# Mutating an antibody Fv against the flavoprotein NrdI

A phenylalanine on a surface loop was the landmark of this site on NrdI, a Bacillaceae flavoprotein involved in assembling class Ib ribonucleoside-diphosphate reductase. Structures and binding effects were all predicted by computation, and none was measured.

Target: MKIYYYSIAGNIRRFLANCQLDAELLNASTIAAEPFVLVTNTLGFGEVPAPVAAFLRNNHRHLVAVASSGNRNWADNFARSADLISEQYNVPIILKFEMEGTPEDAKYFTERVRCIDETYRVK

Starting Fv: VH: QVQLVQSGAEVKKPGSSVKVSCKASGGTFTKSFIGWVRQAPGQGLEWVGSVDPDSGQANYARKFQGRVTITADKSSNIAYMELTSLRFEDTAVYYCARSEIYDDDGGLLVTSFHLDVWGQGTTVTVSS VL: QSALTQPPSASGSPGQSVTISCTGTYNDIEEYDLVSWYQQHAGKVPKLMIFELSKRASGVPDRFSGSKSGNTASLTVSGLQAEDEADYYCSSVTEDGTNIVFGGGTKLTVL

Predicted starting complex, target first:
């Protein structure tokens, strides 16, 4: 299963390194040619980063699931970018985590991605 | 078209507080956040924090946490920054500025953290 | 604690191109796409020039462009004019995505 990510200051890169998954950094011009999982930050007061929104505009047909990093101090806005993406593109949220996540977060994410990948391989 | 108009200059003593206002004219604060940036004489720009007028939630730079309160009144289109326990080094021009939060084609709420409209600045002088 | 380093000054003659750098201090800043650039003339308020790394704000002429290489963002001013003499600040987003951080600023002199 392909993973595209966007991160501020490397939080998401460090999270994915703990998952031992092969992931690709996206930009607004990145083209997804296969089904993918997205991992992104939440910015400001719960908003989607502009480069991620631009990427999804052109690639959402291949989006399978989303995960987001956030700050629990923001209560209802914690990792809200995942909620916005999930609602807009009708995909499940795998995980919301803080900053670079915990070892438990990484293990859970990896297991969920493998389950999703198995579903796509059967079909 | 949207303009941010700030309150007038302030002269304050050390240990006191200052509250600067920022009013939008020619538009509203909706779908934006209001940030505060200060600039000491001869120095660069320094971020203070911001508020989302729709939710009332605020973010503060670590340096100012505990001394600053940033609020907004969505109905009057006025944002406020209050800084307490003033020190000589708080002498600066304080700007308010707007960052747009916009709907993507798909209806996502999107930001890129750019400050597109700036107030004229409010000079705060801390002097004994 | 600025995560962004700019040279304190830059200069060029009218008609030349000048590039101002903005270097992040994070280990591998490939994700550095939320950079904005602000122009400030002496005694004036800052003005947004570039956002999202390379997009020009409304009314900003084509001779202003933004780019990056590695952990360094750059503002390039081509066809330099006398009115370009100003202070220039880059900005980005803090690690947790909640606040802005500014570079220290670069004074551009037109010779």

Antibody residues carry a VH or VL label and are numbered sequentially along each chain; unlabelled residues belong to the target. Initially, CDR-H1 and CDR-H2 gathered around that phenylalanine, Phe45. CDR-H3 ran along Val48 and Ala50 toward the helix bearing Leu84, while acidic VL residues met Arg13 and Arg14. Each mutant was compared with its parent, the best design up to that point.

## VH Phe29Leu + VH Gln57Ala + VL Asp28Thr

VH Gln57, in CDR-H2, lay against Phe45 and Trp74 and hydrogen-bonded to Asn77. VH Phe29 had no persistent contact, and VL Asp28 grazed Arg13. Predicted affinity was essentially unaltered. The alanine still touched both rings, suggesting that the lost hydrogen bond mattered little.

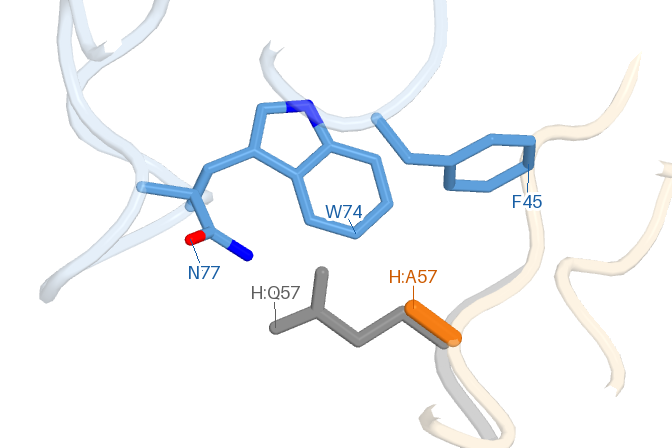
VH Gln57Ala beside Phe45, Trp74 and Asn77, with the old side chain gray, the new one orange and target residues blue. Here and below, any dashes link polar atoms that lie close in one sampled model; only those that persist from model to model count as bonds in the text.

## VH Leu109Val + VH Ser112Tyr + VL Tyr26Phe

In CDR-H3, VH Leu109 made a main-chain hydrogen bond with Val48 and VH Ser112 brushed Ala50; VL Tyr26 skimmed Ala9. Modelled binding worsened. The valine kept the bond, but VH Tyr112 now pressed on Ala50, which VH Val110 and VL Glu52 no longer touched. Crowding was plausible, though no mutation was isolated.

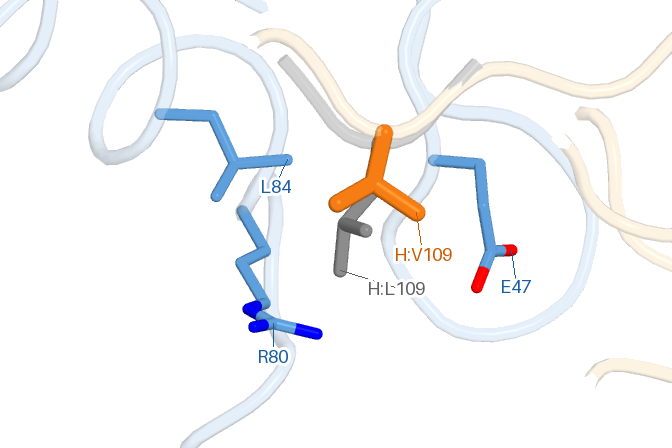
VH Leu109Val with Glu47, Arg80 and Leu84.

## VH Leu108Ile + VH Val110Tyr + VL Asp28Asn

VH Leu108 nestled among Val48, Ala53, Leu84, Ile85 and Gln88, VH Val110 covered Ala50 and Ala53, and VL Asp28 grazed Arg13. The mutant was expected to bind about as strongly as the parent. The isoleucine retained all but Ala53, the tyrosine added Val48, and the asparagine met Ala9. These gains may have offset losses, including the bond from VH Gly106 to Gln88.

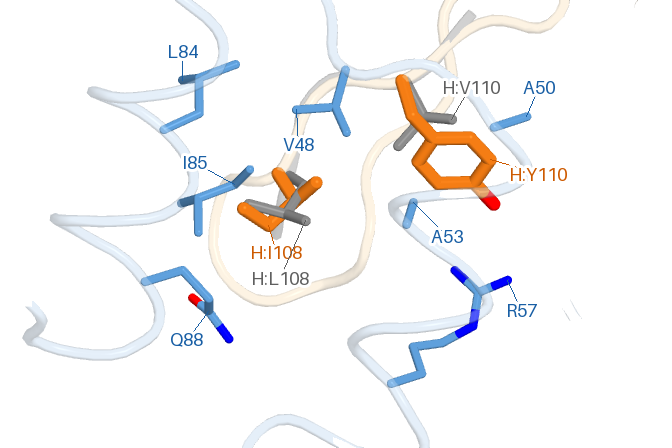
VH Leu108Ile + VH Val110Tyr near Val48, Ala50, Ala53 and Leu84.

## VH Tyr102Phe + VH Leu108Tyr + VL Tyr26Asn

VH Leu108 occupied the largely hydrophobic patch around Leu84, whereas VH Tyr102 and VL Tyr26 only brushed Ala50 and Ala9, respectively. Predicted affinity was severely compromised, and no reliable complex emerged. A tyrosine may have been too bulky for the leucine's place, but the other mutations could have contributed.

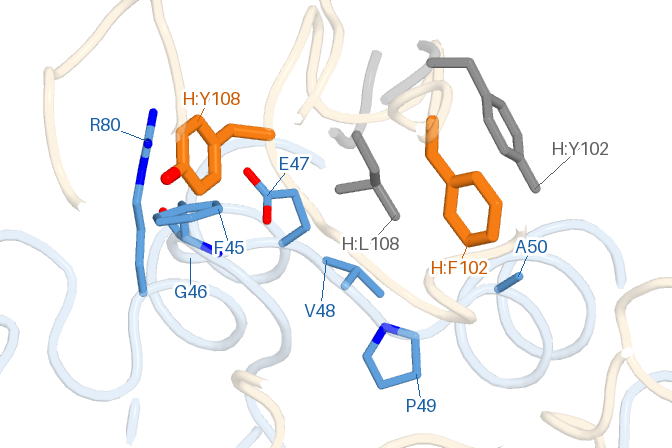
VH Leu108Tyr + VH Tyr102Phe superimposed on the parent's pose, near Phe45, Val48 and Ala50.

## VH Leu109Lys

VH Leu109 held Val48 through its backbone. With lysine, computed binding weakened. That bond survived, but contacts with Leu43, Ala50 and Asn11 were lost elsewhere. A positive charge may have been unwelcome near Leu84 and Arg80, although the contacts offered no direct explanation.

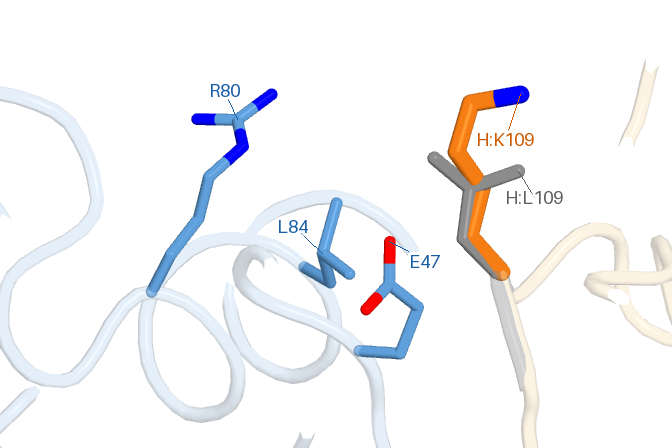
VH Leu109Lys with Glu47, Arg80 and Leu84.

## VH Gln57Ala

This mutation, now alone, removed the amide that bonded to Asn77 beside Phe45 and Trp74. The mutant was predicted to bind about as well as the parent. Alanine preserved both aromatic contacts, so the amide appeared dispensable.

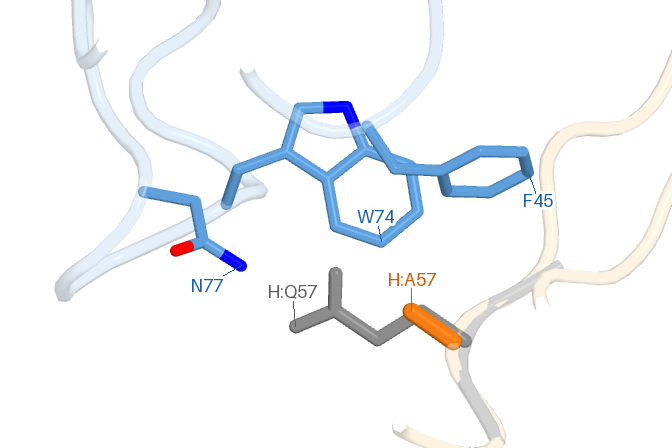
VH Gln57Ala with Phe45, Trp74 and Asn77.

## VL Glu31Leu

VL Glu31, in CDR-L1, formed a salt bridge with Arg13 and rested against Ser7 and Leu25. Modelled affinity was compromised. Leucine touched Arg13 and Leu25 but could not pair with the arginine's charge, the likely reason for the decline.

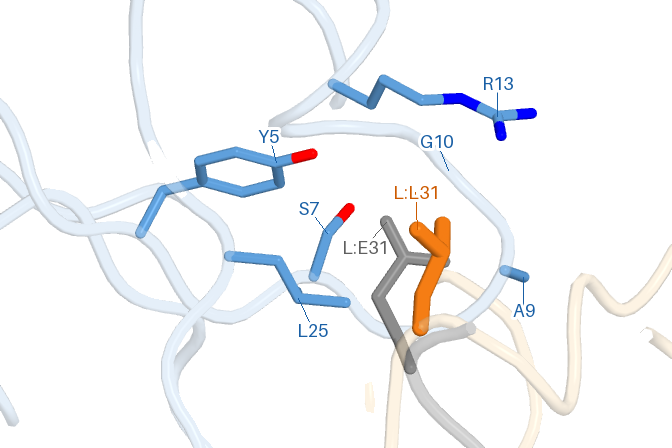
VL Glu31Leu among Ser7, Arg13 and Leu25.

## VH Tyr102Arg + VH Asp105Arg + VH Ser112Asp

These CDR-H3 residues were peripheral: VH Tyr102 and VH Ser112 skimmed Ala50, and VH Asp105 grazed Arg57. Predicted binding held. VH Arg105 brought a like charge close to Arg57, and the other two remained marginal. Exposure to solvent may have softened the repulsion.

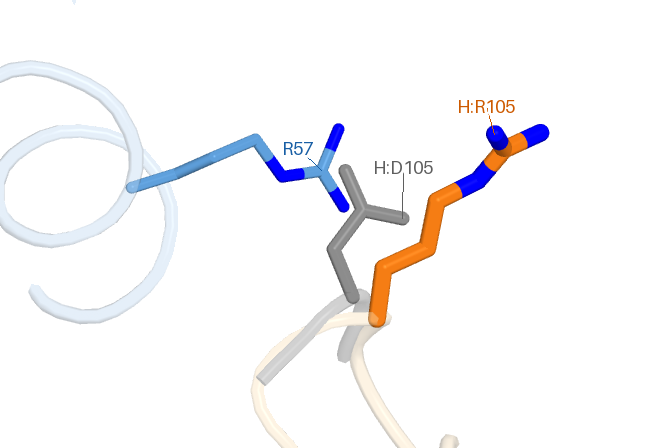
VH Asp105Arg beside Arg57.

## VH Ser50Gly + VL Gly97Lys + VL Thr98Ile

In CDR-L3, VL Gly97 bonded backbone to backbone with Gly44, and VL Thr98 leaned on Trp74; VH Ser50 lightly touched Phe45. The mutant was computed to bind far less strongly than the parent, with no trustworthy pose. Such close backbone approaches often require glycine, making the lysine a suspect, though an unproven one.

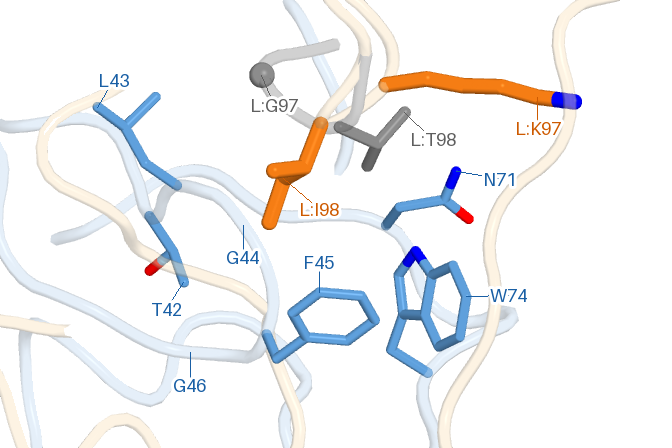
VL Gly97Lys + VL Thr98Ile overlaid on the parent's pose, near Gly44, Phe45 and Trp74.

## VH Asp52Leu + VH Leu108Ala + VL Asp33Val

VH Asp52 flanked Phe45, VH Leu108 filled the Leu84 patch, and VL Asp33 brushed Tyr6, Asn27 and Pro51. Predicted affinity fell. VH Leu52 kept Phe45 and VL Val33 settled against Tyr6, but the alanine scarcely reached Val48, Leu84 and Gln88. Lost hydrophobic burial was a likely contributor.

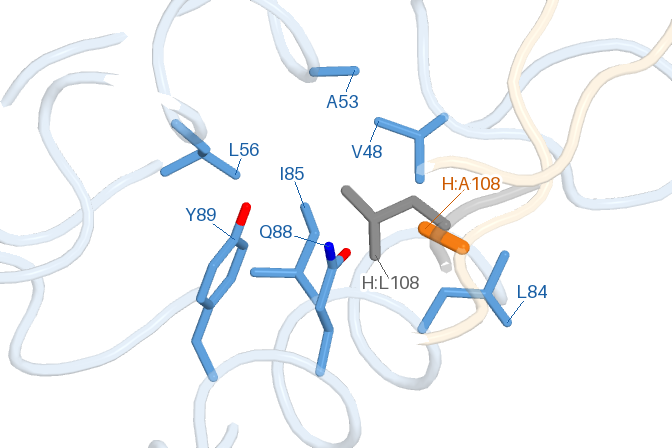
VH Leu108Ala facing Val48, Leu84, Ile85 and Gln88.

## VH Phe33Tyr + VH Leu109Ile + VL Val93Asp

VH Phe33, in CDR-H1, lay against Phe45, VH Leu109 bonded to Val48, and VL Val93 grazed Ile8 and Leu43. Modelled binding worsened sharply, leaving no dependable structure. Burying a new hydroxyl or carboxylate beside nonpolar residues could have been costly, but the effects could not be separated.

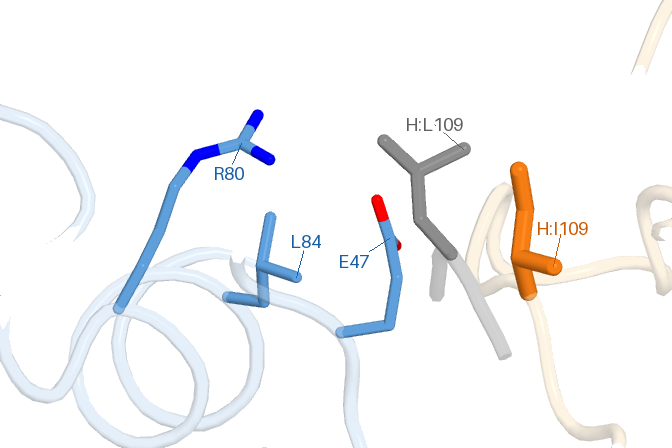
VH Leu109Ile with Glu47, Arg80 and Leu84.

## VL Leu34Phe

VL Leu34, in CDR-L1, rested on Pro51. The mutant was expected to bind less strongly than the parent. The ring contacted Leu43 instead, and VL Glu52 lost Ala50. The larger, flatter side chain probably fitted less well beside the proline.

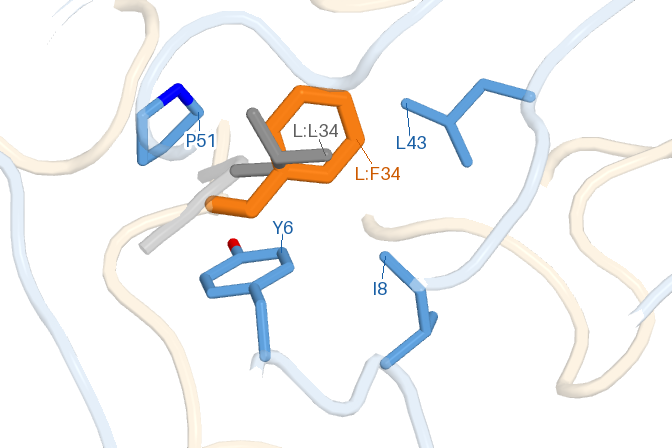
VL Leu34Phe among Tyr6, Ile8, Leu43 and Pro51.

## VH Phe113Met

VH Phe113, late in CDR-H3, covered Leu43 and Gly44. Predicted affinity improved, and this mutant became the parent. Methionine retained both contacts, while VH Ser50 gained a firmer one with Phe45. A flexible side chain may have let the target loop settle more closely.

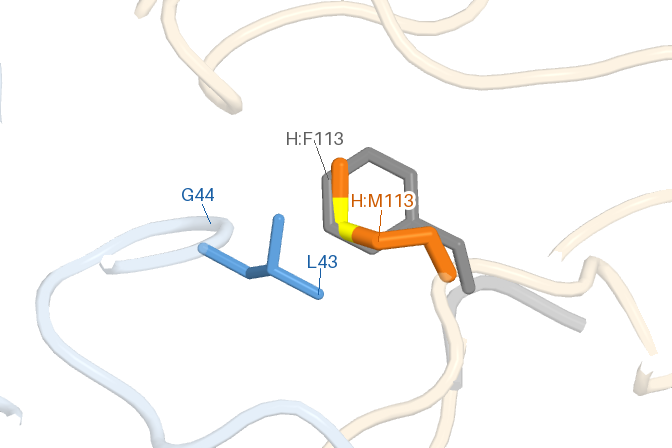
VH Phe113Met against Leu43 and Gly44.

## VH Phe33Ser

VH Phe33 supplied an aromatic partner for Phe45. With serine, computed binding deteriorated greatly, and the complex could not be placed with confidence. This lone mutation implicated the ring, which presumably buried Phe45 or supported neighbouring antibody loops.

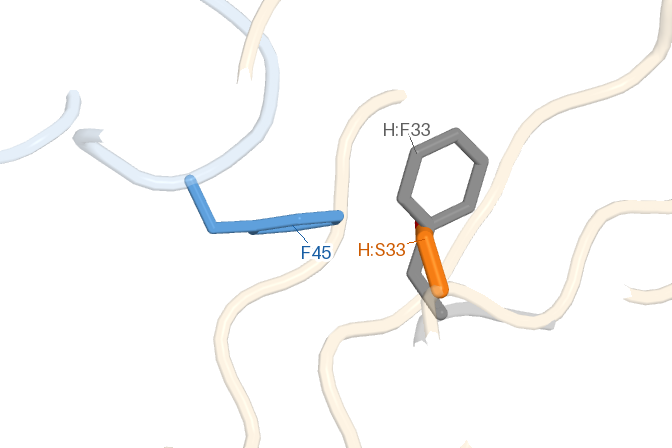
VH Phe33Ser superimposed on the parent's pose beside Phe45.

## VH Gly106Asp

VH Gly106, in CDR-H3, hydrogen-bonded to Gln88 through its backbone. The mutant was predicted to bind about as strongly as the parent. Aspartate kept that bond and added packing and a hydrogen bond with Tyr89. The cost of desolvating a carboxylate may have cancelled the gain.

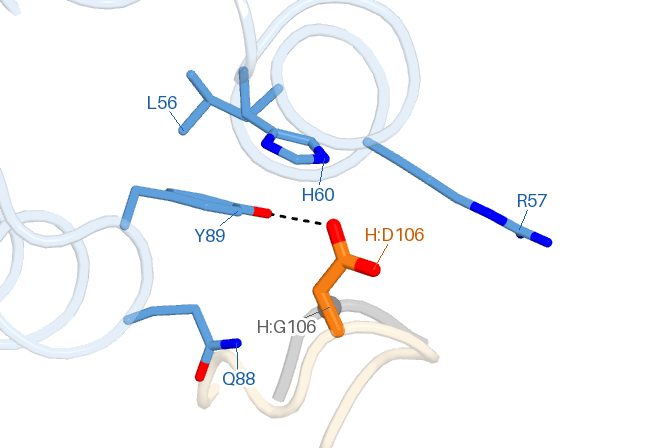
VH Gly106Asp near Arg57, Gln88 and Tyr89.

## VH Gln57Ala

In the parent carrying VH Met113, VH Gln57 touched Phe45 and bonded to Asn77. Modelled affinity was again about unaltered. Alanine kept the Phe45 contact, further evidence that the Asn77 bond contributed little.

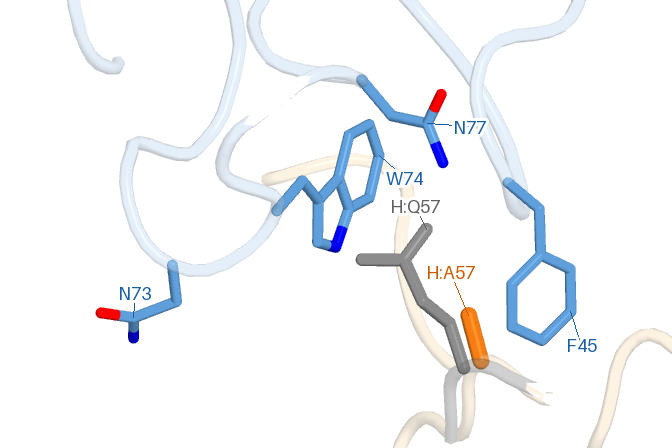
VH Gln57Ala with Phe45, Trp74 and Asn77.

## VH Gly106Asp + VH Leu109Val + VL Tyr32Met

VH Gly106 and VH Leu109 made backbone bonds to Gln88 and Val48, respectively; VL Tyr32 had no lasting contact. Predicted binding improved, and all three mutations were kept. Both bonds persisted, the aspartate engaged Tyr89 and Arg57, and the valine reached Leu84, while VL Met32 stayed clear of the target. The aspartate alone had been neutral and the valine had appeared in a poorer mutant, so the gain could be credited only to the combination.

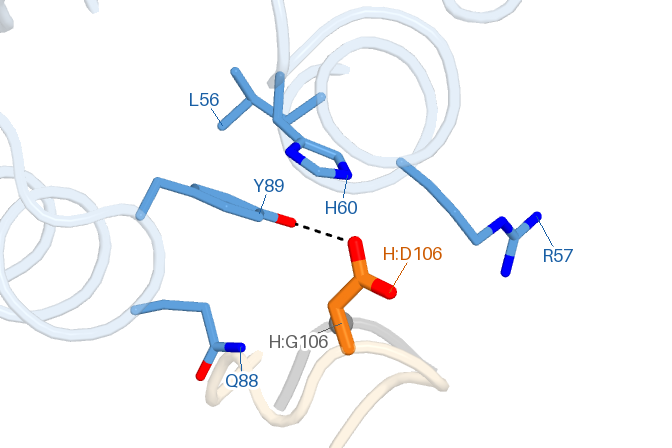
VH Gly106Asp with Arg57, Gln88 and Tyr89.

## What the target wanted from a binder

The best design combined VH Gly106Asp + VH Leu109Val + VH Phe113Met + VL Tyr32Met. It was predicted to bind better than the starting Fv, through a confidently modelled interface.

Final Fv: VH: QVQLVQSGAEVKKPGSSVKVSCKASGGTFTKSFIGWVRQAPGQGLEWVGSVDPDSGQANYARKFQGRVTITADKSSNIAYMELTSLRFEDTAVYYCARSEIYDDDDGLVVTSMHLDVWGQGTTVTVSS VL: QSALTQPPSASGSPGQSVTISCTGTYNDIEEMDLVSWYQQHAGKVPKLMIFELSKRASGVPDRFSGSKSGNTASLTVSGLQAEDEADYYCSSVTEDGTNIVFGGGTKLTVL

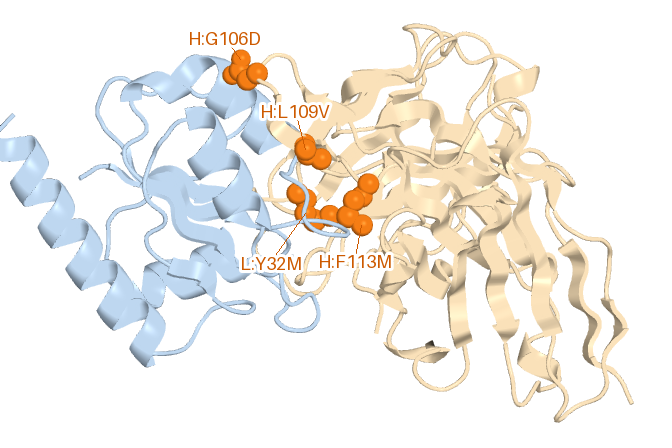
The final complex, with the target pale blue, the Fv pale orange and side chains that differ from the start as orange spheres.

The predictions favored a close nonpolar fit around the Leu43 to Phe45 loop: phenylalanine at VH 33, methionine at VH 113, and leucine at VL 34, which also met Pro51. The Leu84 patch appeared to suit a medium aliphatic side chain at VH 108, while Arg13 favored the carboxylate at VL 31. The best model also retained backbone bonds from VH 109, VH 111 and VL Gly97, and a salt bridge from VL Glu95 to Arg14. VH 57 tolerated alanine, and extra polar contacts from VH 106 were not enough alone.

Single mutants argued against serine at VH 33, lysine at VH 109, leucine at VL 31 and phenylalanine at VL 34. Less certainly, combined mutants warned against alanine or tyrosine at VH 108, a bulky residue at VL 97, and an acid at VL 93.